Nanobody swaps against a Devosia plasmid stabilization protein

The target is a plasmid stabilization protein from Devosia, or possibly one domain of it.

Target sequence: MRVHWTNRASLDLVRLEEFLSGKSQQVAARVVQALISAPNRLLEYPRAGERIEDTGEVELRRLFVDTYEIQYEVLPDQIRVARVFHMREER

Starting nanobody, numbered sequentially along the chain: EVQLVESGGGLVQPGGSLRLSCVGSGRTFDLFFTGWYRQAPGQEPEFLARIFRSGSILYADSVKGRFTISRDLAKSTVYLQMDYLKPEDTAVYYCNALELFGLESAWGQGTQVTVSS

Modelled complex:
């Protein structure tokens, strides 16, 4: 099992780094590294995040990291990161 | 596709210094979000430092104050200066570049650092 980041989630992360670094480079580095590292724990505990979706085709969940949310999908052979955003952003 | 080559490892006495280099090639993205990891035999890989696209830098607590990450964008190179080396720093050191899209890791082959009297 591995972690895969969608292009959208990767772009979310790049935009977040750019935004945060304009305010504080130290905060940006700490937050972005935590977000990059956080999904690795899901390889051991795939359902540690809160379930979002109940359609049945894709198991969508959210994991909170500080004031940020990682939305991810649980697939048979991977954890797929779908989105990253600040908790105060519109969902 | 980025390709990475580490160099600068070797044998050094405790208290010594080494500078590792990670040279990137490939035309699809720049060396943004470049980091260093190390792995000793029988242990999990350990994050050491990362330099981000903006120039922001993070160090692991275990190496803060002793290791310094820097980059030369003109040479597509990221450096890890390691000072006051201890036997516990003995490991294979890897650089890692996170591609802008997909955050796919590109890893080098690793360079051995051995700290021994």
């Amino acid at each position: 099992m591995r972690v895969h980041w969608t292009n959208r989630a990767s772009l979310d992360l790049v935009r977040l780094e750019e935004f945060l670094s304009g305010k504080s480079q130290q905060v940006a580095a700490r937050v972005v590294q935590a977000l990059i590292s956080a999904p690795n724990r899901l390889l051991e505990y795939p359902r540690a995040g809160e379930r979002i979706e109940d359609t049945g085709e894709v198991e969508l969940r959210r994991l909170f990291v500080d004031t940020y949310e990682i939305q991810y999908e649980v697939l048979p052979d991977q954890i797929r990161v779908a989105r990253v955003f600040h908790m105060r952003e519109e969902r | 596709e980025v390709q990475l080559v580490e160099s600068g490892g070797g044998l050094v006495q405790p208290g010594g210094s080494l500078r590792l280099s990670c040279v990137g090639s490939g035309r699809t993205f720049d060396l943004f979000f470049t980091g260093w990891y190390r792995q000793a035999p029988g242990q999990e890989p350990e994050f050491l430092a990362r330099i981000f696209r903006s120039g922001s830098i993070l160090y692991a607590d275990s190496v803060k104050g002793r290791f310094t990450i820097s980059r030369d964008l003109a040479k597509s190179t990221v450096y890890l200066q390691m000072d006051y080396l201890k036997p516990e720093d003995t490991a294979v050191y890897y650089c890692n570049a996170l591609e802008l899209f997909g955050l796919e890791s590109a890893w080098g082959q690793g360079t051995q650092v051995t700290v021994s009297s």

All structures and binding effects described here are computed predictions, and none is an experimental measurement.

1. The first candidate swaps one CDR2 residue of the nanobody, F52Y. Phe52 lies against the target's Glu17, Ala29, Val32 and Gln33. This candidate is predicted to bind better than the starting design and becomes the current lead. The pose shifts: Tyr52 keeps only Glu17 and Ala29, while the nanobody's Phe32 settles against the target's Leu13, Glu17 and Val32. The added hydroxyl may suit this partly polar surface, though the gain could equally come from the repacking.

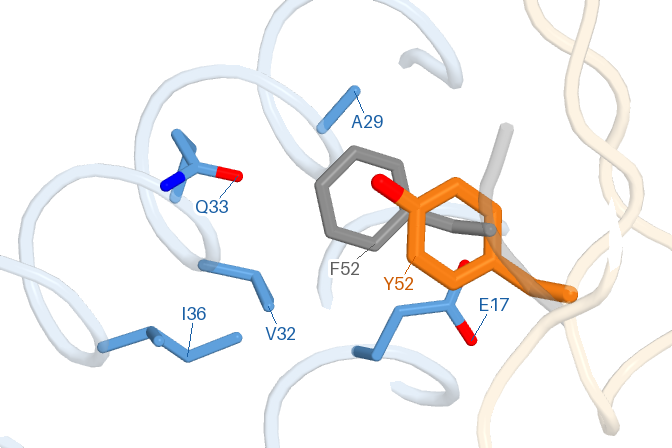
F52Y beside target Glu17, Ala29, Val32 and Gln33, with the old side chain gray, the new one orange and target residues blue. The close-ups each come from a single predicted structure, whose polar contacts are dashed; a bond that most other predictions lack is treated as absent in the text.

2. Next is F32L+Y52F+E104R. Phe32, in CDR1, covers the target's Leu13, Val14, Glu17, Val32 and Ile36; Tyr52 meets Glu17 and Ala29; and Glu104, in CDR3, has no steady partner. With these swaps, affinity is expected to be lower. In a shifted pose, Leu32 only grazes Val14, Phe52 regains its original contacts and Arg104 reaches the target's His4. Undoing the earlier swap and shrinking residue 32 are both plausible costs.

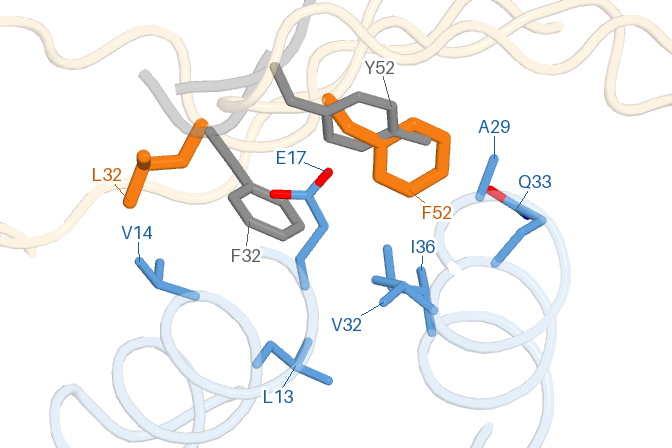
Y52F and F32L near target Leu13, Val14, Glu17, Ala29 and Val32.

3. F32Y+S56F+L103V touches all three CDRs. Phe32 sits on its largely hydrophobic patch, Ser56 hydrogen-bonds to the target's Glu17 and Ser21 and touches Gln25, and Leu103 rests on Trp5. The combination sharply weakens predicted affinity. The nanobody moves, leaving Tyr32 with only Val14, Phe56 against Gln25, Gln26 and Ala29, and Val103 just brushing His4. Lost hydrogen bonds and poorer hydrophobic cover probably both contribute.

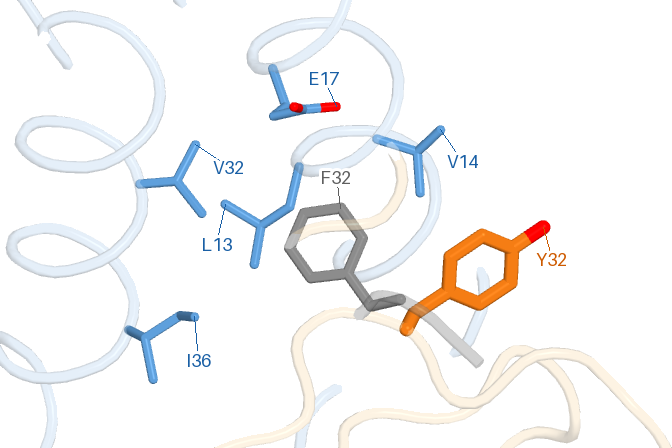
F32Y with target Leu13, Val14, Glu17, Val32 and Ile36.

4. In R50K+G102D+L103D, Arg50 starts out grazing the target's Gln33, Gly102 skims Trp5 and Ser10, and Leu103 leans on Trp5. Compared with the current lead, its modelled binding is judged far worse. Lys50 stays marginal and Asp102 finds no steady partner, but Asp103 forms a salt bridge with the target's Arg2 and hydrogen bonds to His4 and the Trp5 backbone. Those may not repay the cost of stripping water from a carboxylate and losing leucine's hydrophobic contact.

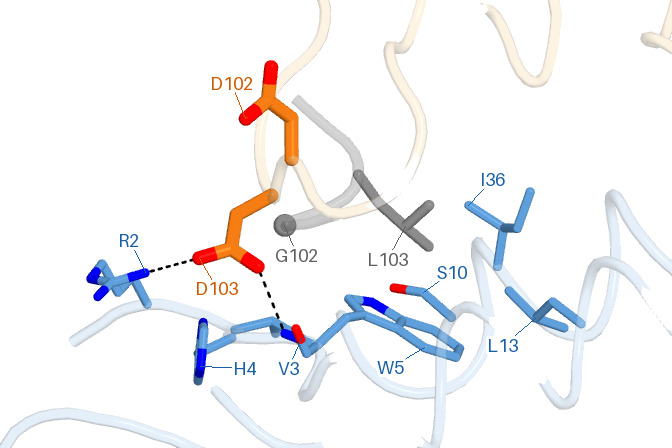
L103D and G102D near target Arg2, His4, Trp5 and Ser10.

5. F32S+Y52R+G102Y replaces the ring over the target's Leu13, Val14 and Val32, the ring beside Glu17 and Ala29, and the glycine near Trp5. Against the target, this candidate is predicted to perform far worse than the current lead. No reliable pose emerges, so there are no new contacts to read. Removing both aromatic side chains may leave too little to seat the nanobody.

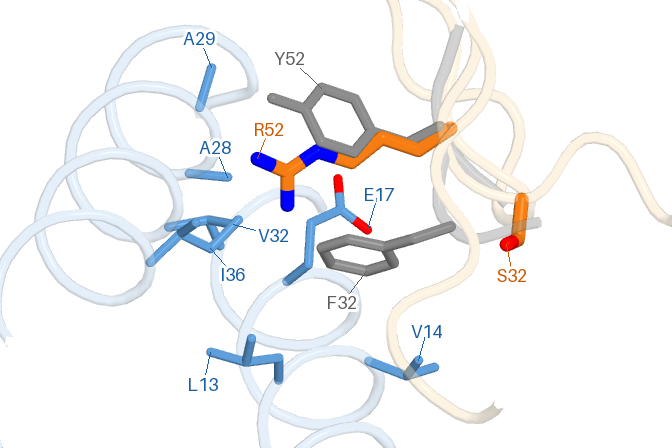
F32S and Y52R, laid onto the current lead's pose, near target Leu13, Val14, Glu17, Ala29 and Val32.

6. S54H+I57S+L58K stays within CDR2. Ser54 hydrogen-bonds to the target's Glu17, Ile57 makes a backbone hydrogen bond with Gln25, and Leu58 touches Ala29. Once these swaps are in, expected affinity is much lower. The complex cannot be placed with confidence. Histidine may be too bulky for the serine's site, and lysine may suit Ala29 poorly, but their effects cannot be separated.

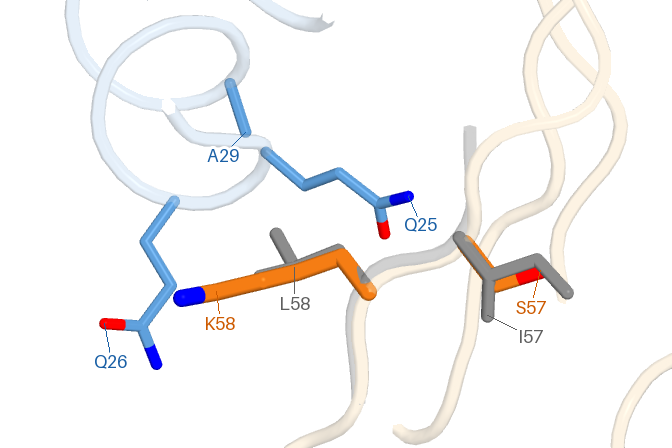
L58K and I57S, laid onto the current lead's pose, near target Gln25, Gln26 and Ala29.

7. S54L alone replaces the serine that hydrogen-bonds to the target's Glu17. It greatly weakens predicted affinity. Leu54 lies against Glu17 and Glu18 and makes a backbone hydrogen bond with Glu17, while the nanobody's Phe32 lets go of the target's Leu13, Glu17 and Val32. The likely problem is a nonpolar group crowding acidic side chains where a hydroxyl had served as a donor.

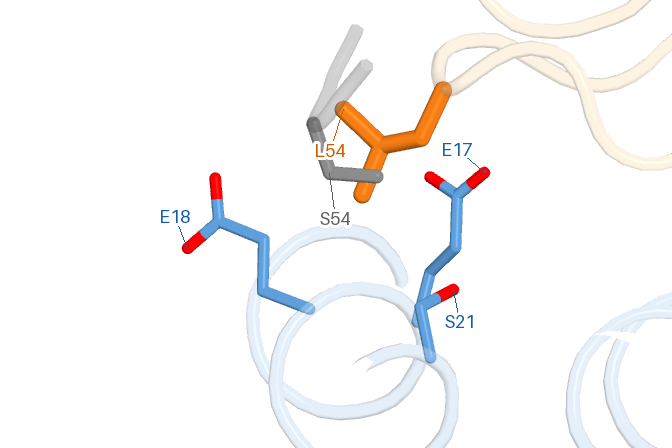
S54L beside target Glu17, Glu18 and Ser21.

8. L58Y+F101N+G102D spans CDR2 and CDR3. Leu58 touches the target's Ala29, Phe101 lies against Asn7 and Leu11, and Gly102 skims Trp5 and Ser10. Set against the current lead, its predicted binding is judged better, and it takes over with all three swaps. Tyr58 stretches across Ala29, Arg30 and Gln33, Asn101 makes a backbone hydrogen bond with Asn7, and Asp102 remains peripheral. The nanobody's Phe32 withdraws, while its Phe33, Phe47 and Tyr52 pick up the target's Ile36, Gln33 and Val32, respectively. Broader aromatic cover of that helix is a plausible explanation, though no swap is isolated.

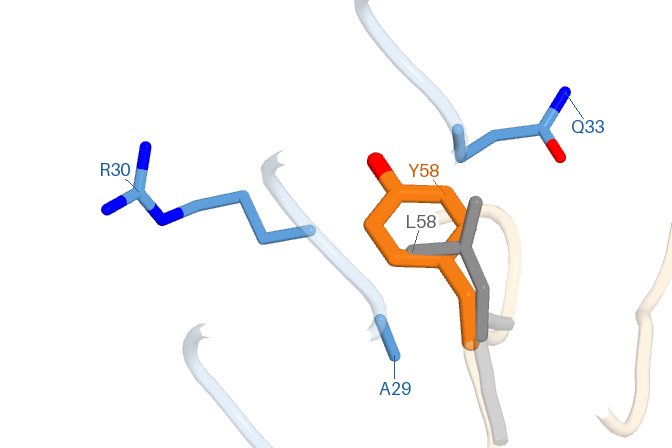
L58Y against target Ala29, Arg30 and Gln33, with the previous nanobody laid onto the new pose.

9. S56R changes a serine that hydrogen-bonds to the target's Glu17 and touches Gln25. The candidate is predicted to perform far worse than the current lead. Arg56 hydrogen-bonds to the target's Ser21 and forms no salt bridge with Glu17. The pose shifts, bringing the nanobody's Phe32 back but undoing the contacts its Phe33, Phe47 and Tyr52 had just gained. Arginine seems too long for this spot.

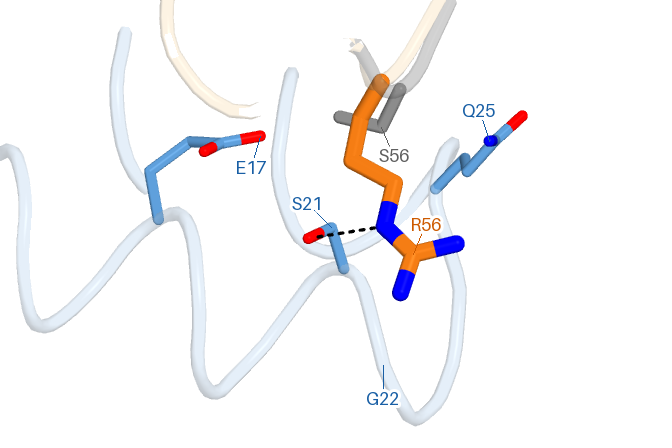
S56R near target Glu17, Ser21 and Gln25, with the current lead laid onto the candidate's pose.

10. With R53Y+S54N+L98Y, the residues in question are Arg53, salt-bridged to the target's Glu18; Ser54, bonded to Glu17 through both backbone and side chain; and Leu98, which rests on Ile36. Affinity is expected to be far lower with these swaps. The prediction settles on no trustworthy pose. Tyrosine cannot replace arginine's charge, and disturbing both glutamate partners together may be too much.

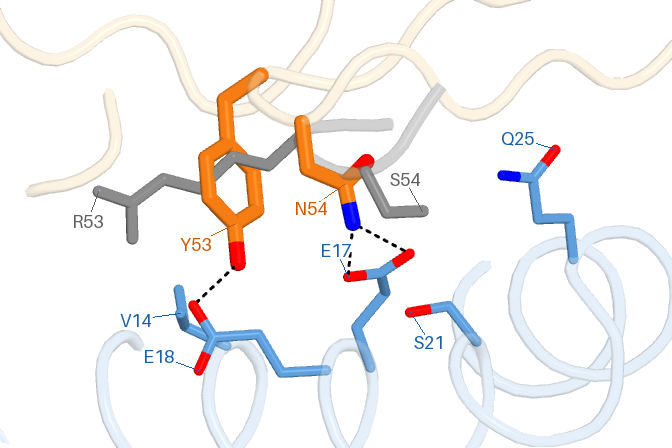
R53Y and S54N near target Val14, Glu17, Glu18 and Ser21.

11. Now comes Y52L+Y58Q+E104L. Tyr52 spans the target's Glu17, Ala29, Val32 and Gln33 and hydrogen-bonds to the last; Tyr58 covers Ala29, Arg30 and Gln33; and Glu104 only brushes His4. Together the swaps cut predicted affinity severely. Leu52 keeps just Glu17, Gln58 just Ala29, and Leu104 has no steady contact. Neither replacement for tyrosine has a broad, flat face, which probably accounts for much of the drop.

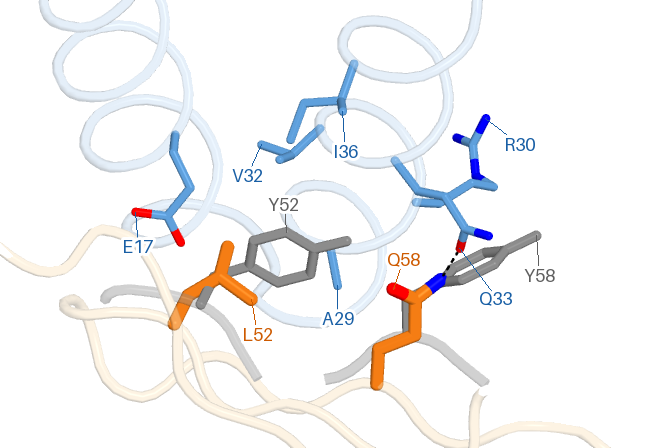
Y52L and Y58Q near target Glu17, Ala29, Arg30, Val32 and Gln33.

12. S56K returns to the serine beside the target's Glu17 and Gln25. Next to the current lead, its computed binding is judged far worse. Lys56 lies along Ser21 and Gln25 with no bond to Glu17, and the interface rearranges much as it did with arginine. A nearby glutamate apparently does not make this a site for a long cation; serine's short reach seems to matter more.

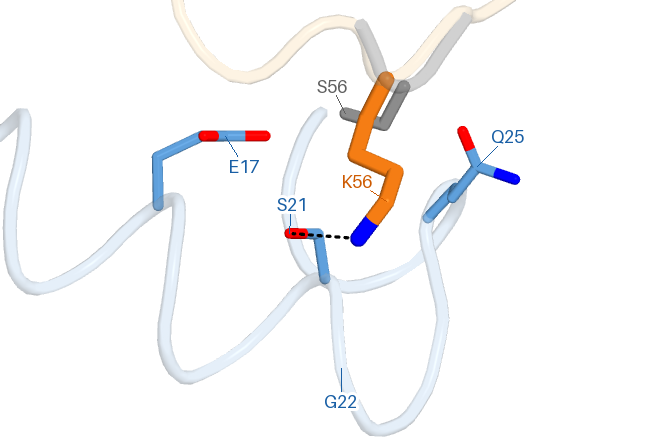
S56K near target Glu17, Ser21 and Gln25, with the current lead laid onto the candidate's pose.

13. In R50K+R53Y+L100F, Arg50 begins hydrogen-bonded to the target's Gln33, Arg53 paired with Glu18, and Leu100 against Val14. This candidate is predicted to do far worse than the current lead. In an altered pose, Lys50 hardly reaches Gln33 and Tyr53 turns to Val14. Phe100 spreads over Ser10, Leu11 and Val14 and adds a backbone hydrogen bond with Ser10, but that seems not to offset the lost arginine interactions.

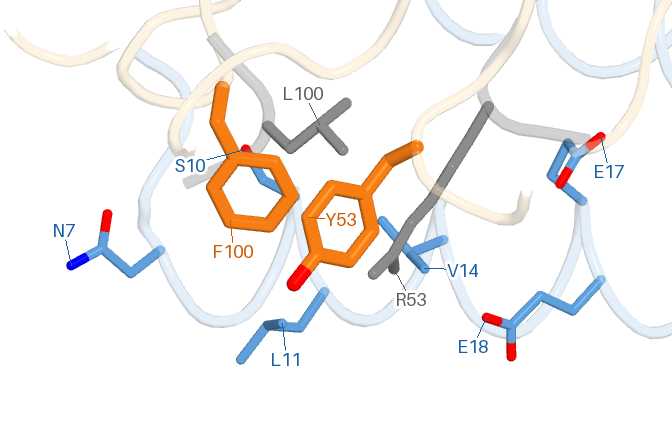
L100F and R53Y near target Ser10, Leu11, Val14 and Glu18.

14. Y52H alters only the ring that lies between the target's Glu17, Ala29 and Val32 and hydrogen-bonds to Gln33. With histidine there, expected affinity is far lower. No dependable pose is found, so the reason is uncertain. The smaller, more polar imidazole may be unable to cover Ala29 and Val32 while also reaching Gln33.

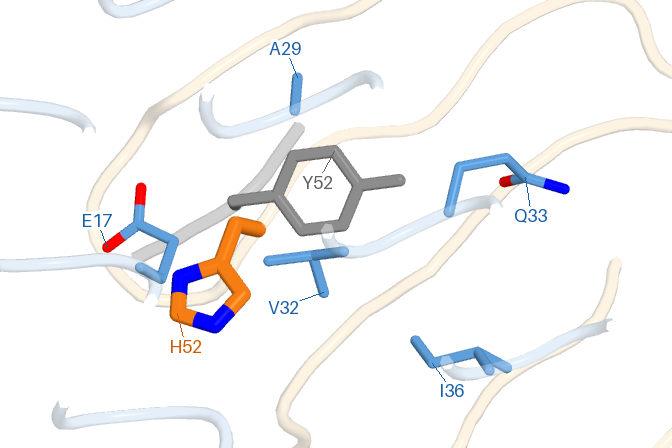
Y52H among target Glu17, Ala29, Val32 and Gln33.

15. D102N neutralizes a CDR3 residue in only light contact with the target's Trp5 and Ser10. It leaves predicted affinity about as is, and the current lead keeps Asp102. Asn102 makes a backbone hydrogen bond with Ser10, to no evident benefit. The negative charge at this edge of the interface therefore seems dispensable.

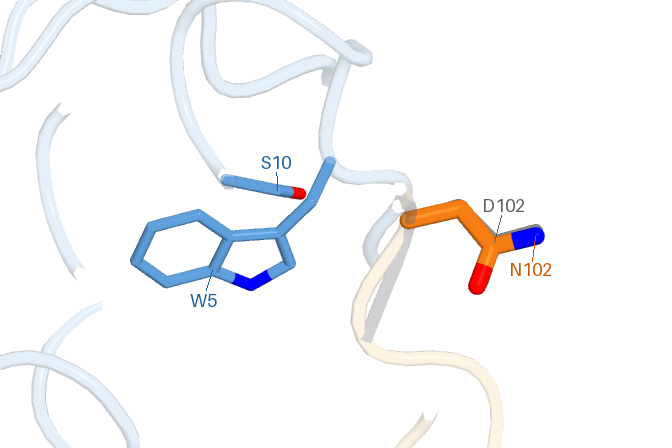
D102N beside target Trp5 and Ser10.

16. S54L is now tried in the current lead, where Ser54 holds the target's Glu17 through both backbone and side chain. On comparison, its modelled binding is judged far worse. Leu54 makes backbone hydrogen bonds with Glu17 and Gln25 and presses against Glu17 and Glu18, but both its own side-chain bond to Glu17 and that of neighbouring Ser56 are gone. As in candidate 7, the glutamate appears to need small polar partners.

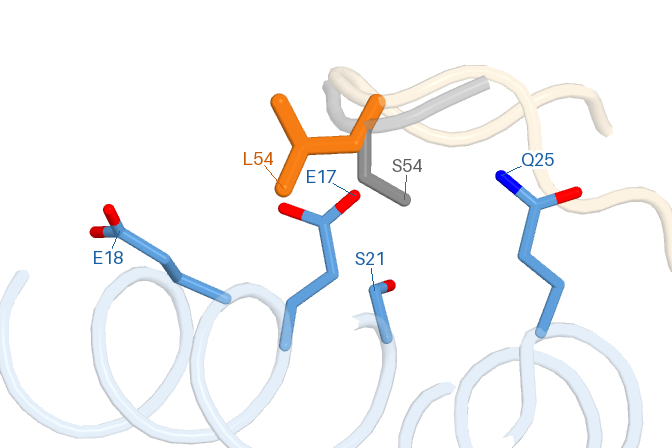
S54L with target Glu17, Glu18, Ser21 and Gln25.

17. Y52F+S54L+D102G removes the hydroxyls bonded to the target's Gln33 and Glu17, along with the aspartate that skims Trp5 and Ser10. Its predicted performance falls far below the current lead's. Phe52 keeps Ala29, Val32 and Gln33 but loses Glu17 and the hydrogen bond, Leu54 again abuts the glutamates, and Gly102 grazes Asn7. Since S54L alone is so costly, this says little about the other swaps.

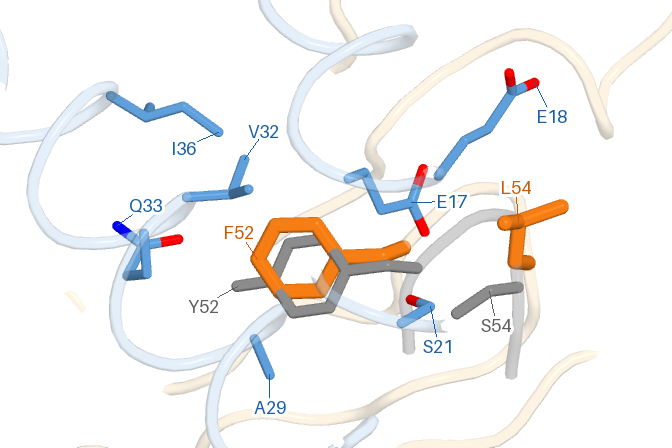
Y52F and S54L near target Glu17, Glu18, Ala29, Val32 and Gln33.

18. R50N+G55I+L100M changes the arginine bonded to the target's Gln33, a glycine in glancing contact with Gln25, and the leucine on Val14. With these in the sequence, affinity is expected to be much lower. The pose is too uncertain to interpret. Asparagine may fall short of Gln33, and a branched isoleucine could strain the CDR2 turn, but both ideas are conjecture.

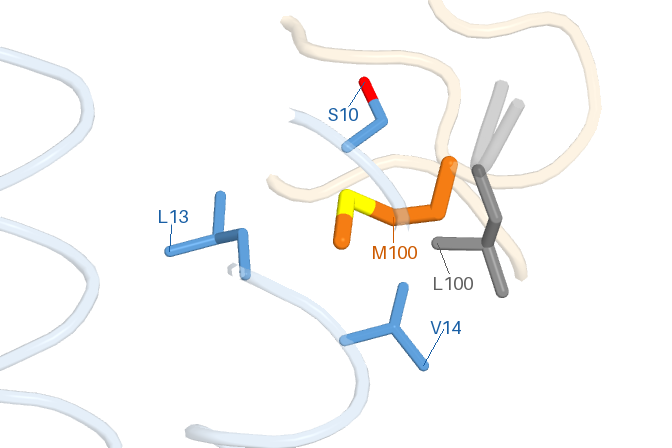
L100M near target Ser10, Leu13 and Val14.

19. Y58G removes the side chain lying across the target's Ala29, Arg30 and Gln33. The swap weakens predicted affinity substantially. Gly58 scarcely meets Ala29, the nanobody's Phe33 leaves the target's Ile36, and its Ser54 and Asn101 lose backbone hydrogen bonds. This suggests that the ring both supplies contact and steadies the wider interface, although glycine may also loosen the backbone.

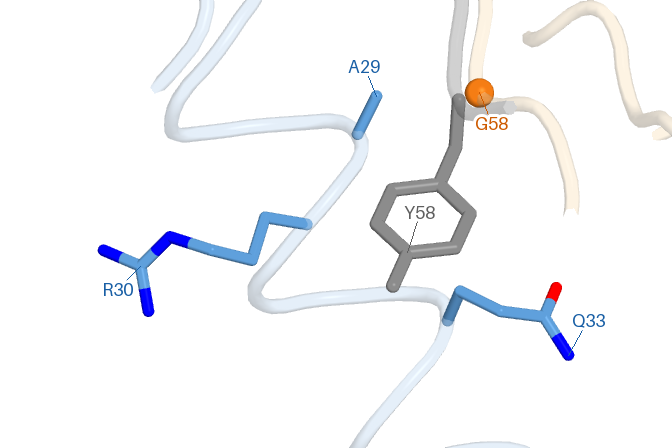
Y58G beside target Ala29, Arg30 and Gln33.

The best design overall is candidate 8, which carries F52Y+L58Y+F101N+G102D. It has a confidently modelled interface and is predicted to bind far better than the starting nanobody.

Final sequence: EVQLVESGGGLVQPGGSLRLSCVGSGRTFDLFFTGWYRQAPGQEPEFLARIYRSGSIYYADSVKGRFTISRDLAKSTVYLQMDYLKPEDTAVYYCNALELNDLESAWGQGTQVTVSS

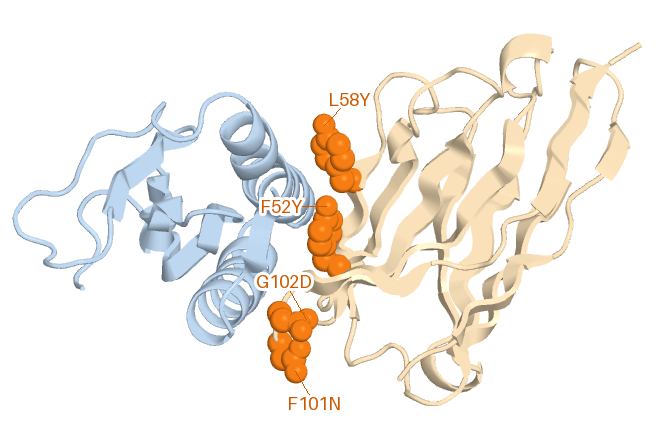
The whole final complex, with the target pale blue, the nanobody pale orange and the side chains that differ from the start as orange spheres.

The predictions favor a nanobody whose CDR2 carries the interface, with aromatic rings on one target helix and polar groups on its neighbour. They favor tyrosine at nanobody positions 52 and 58, covering the target's Ala29, Arg30, Val32 and Gln33, with Tyr52 also hydrogen-bonding to Gln33. The nanobody's Phe47 and Arg50 meet the same glutamine. On the acidic side, they favor small hydroxyl donors, Ser54 and Ser56, for the target's Glu17, and Arg53 for its Glu18, although both arginines were only ever changed alongside other residues.

Around this core, the favored design keeps hydrophobic side chains: Phe33 and Leu98 on the target's Ile36, Leu100 on its Val14 and Leu103 on its Trp5. The nanobody's Asn101 adds a backbone bond with the target's Asn7, and position 102 accepts aspartate or asparagine about equally.

The clearest things to avoid, each predicted to be costly on its own, are histidine at 52, leucine at 54, lysine or arginine at 56, and glycine at 58. A new salt bridge or wider contact elsewhere did not rescue candidates that gave up established interactions.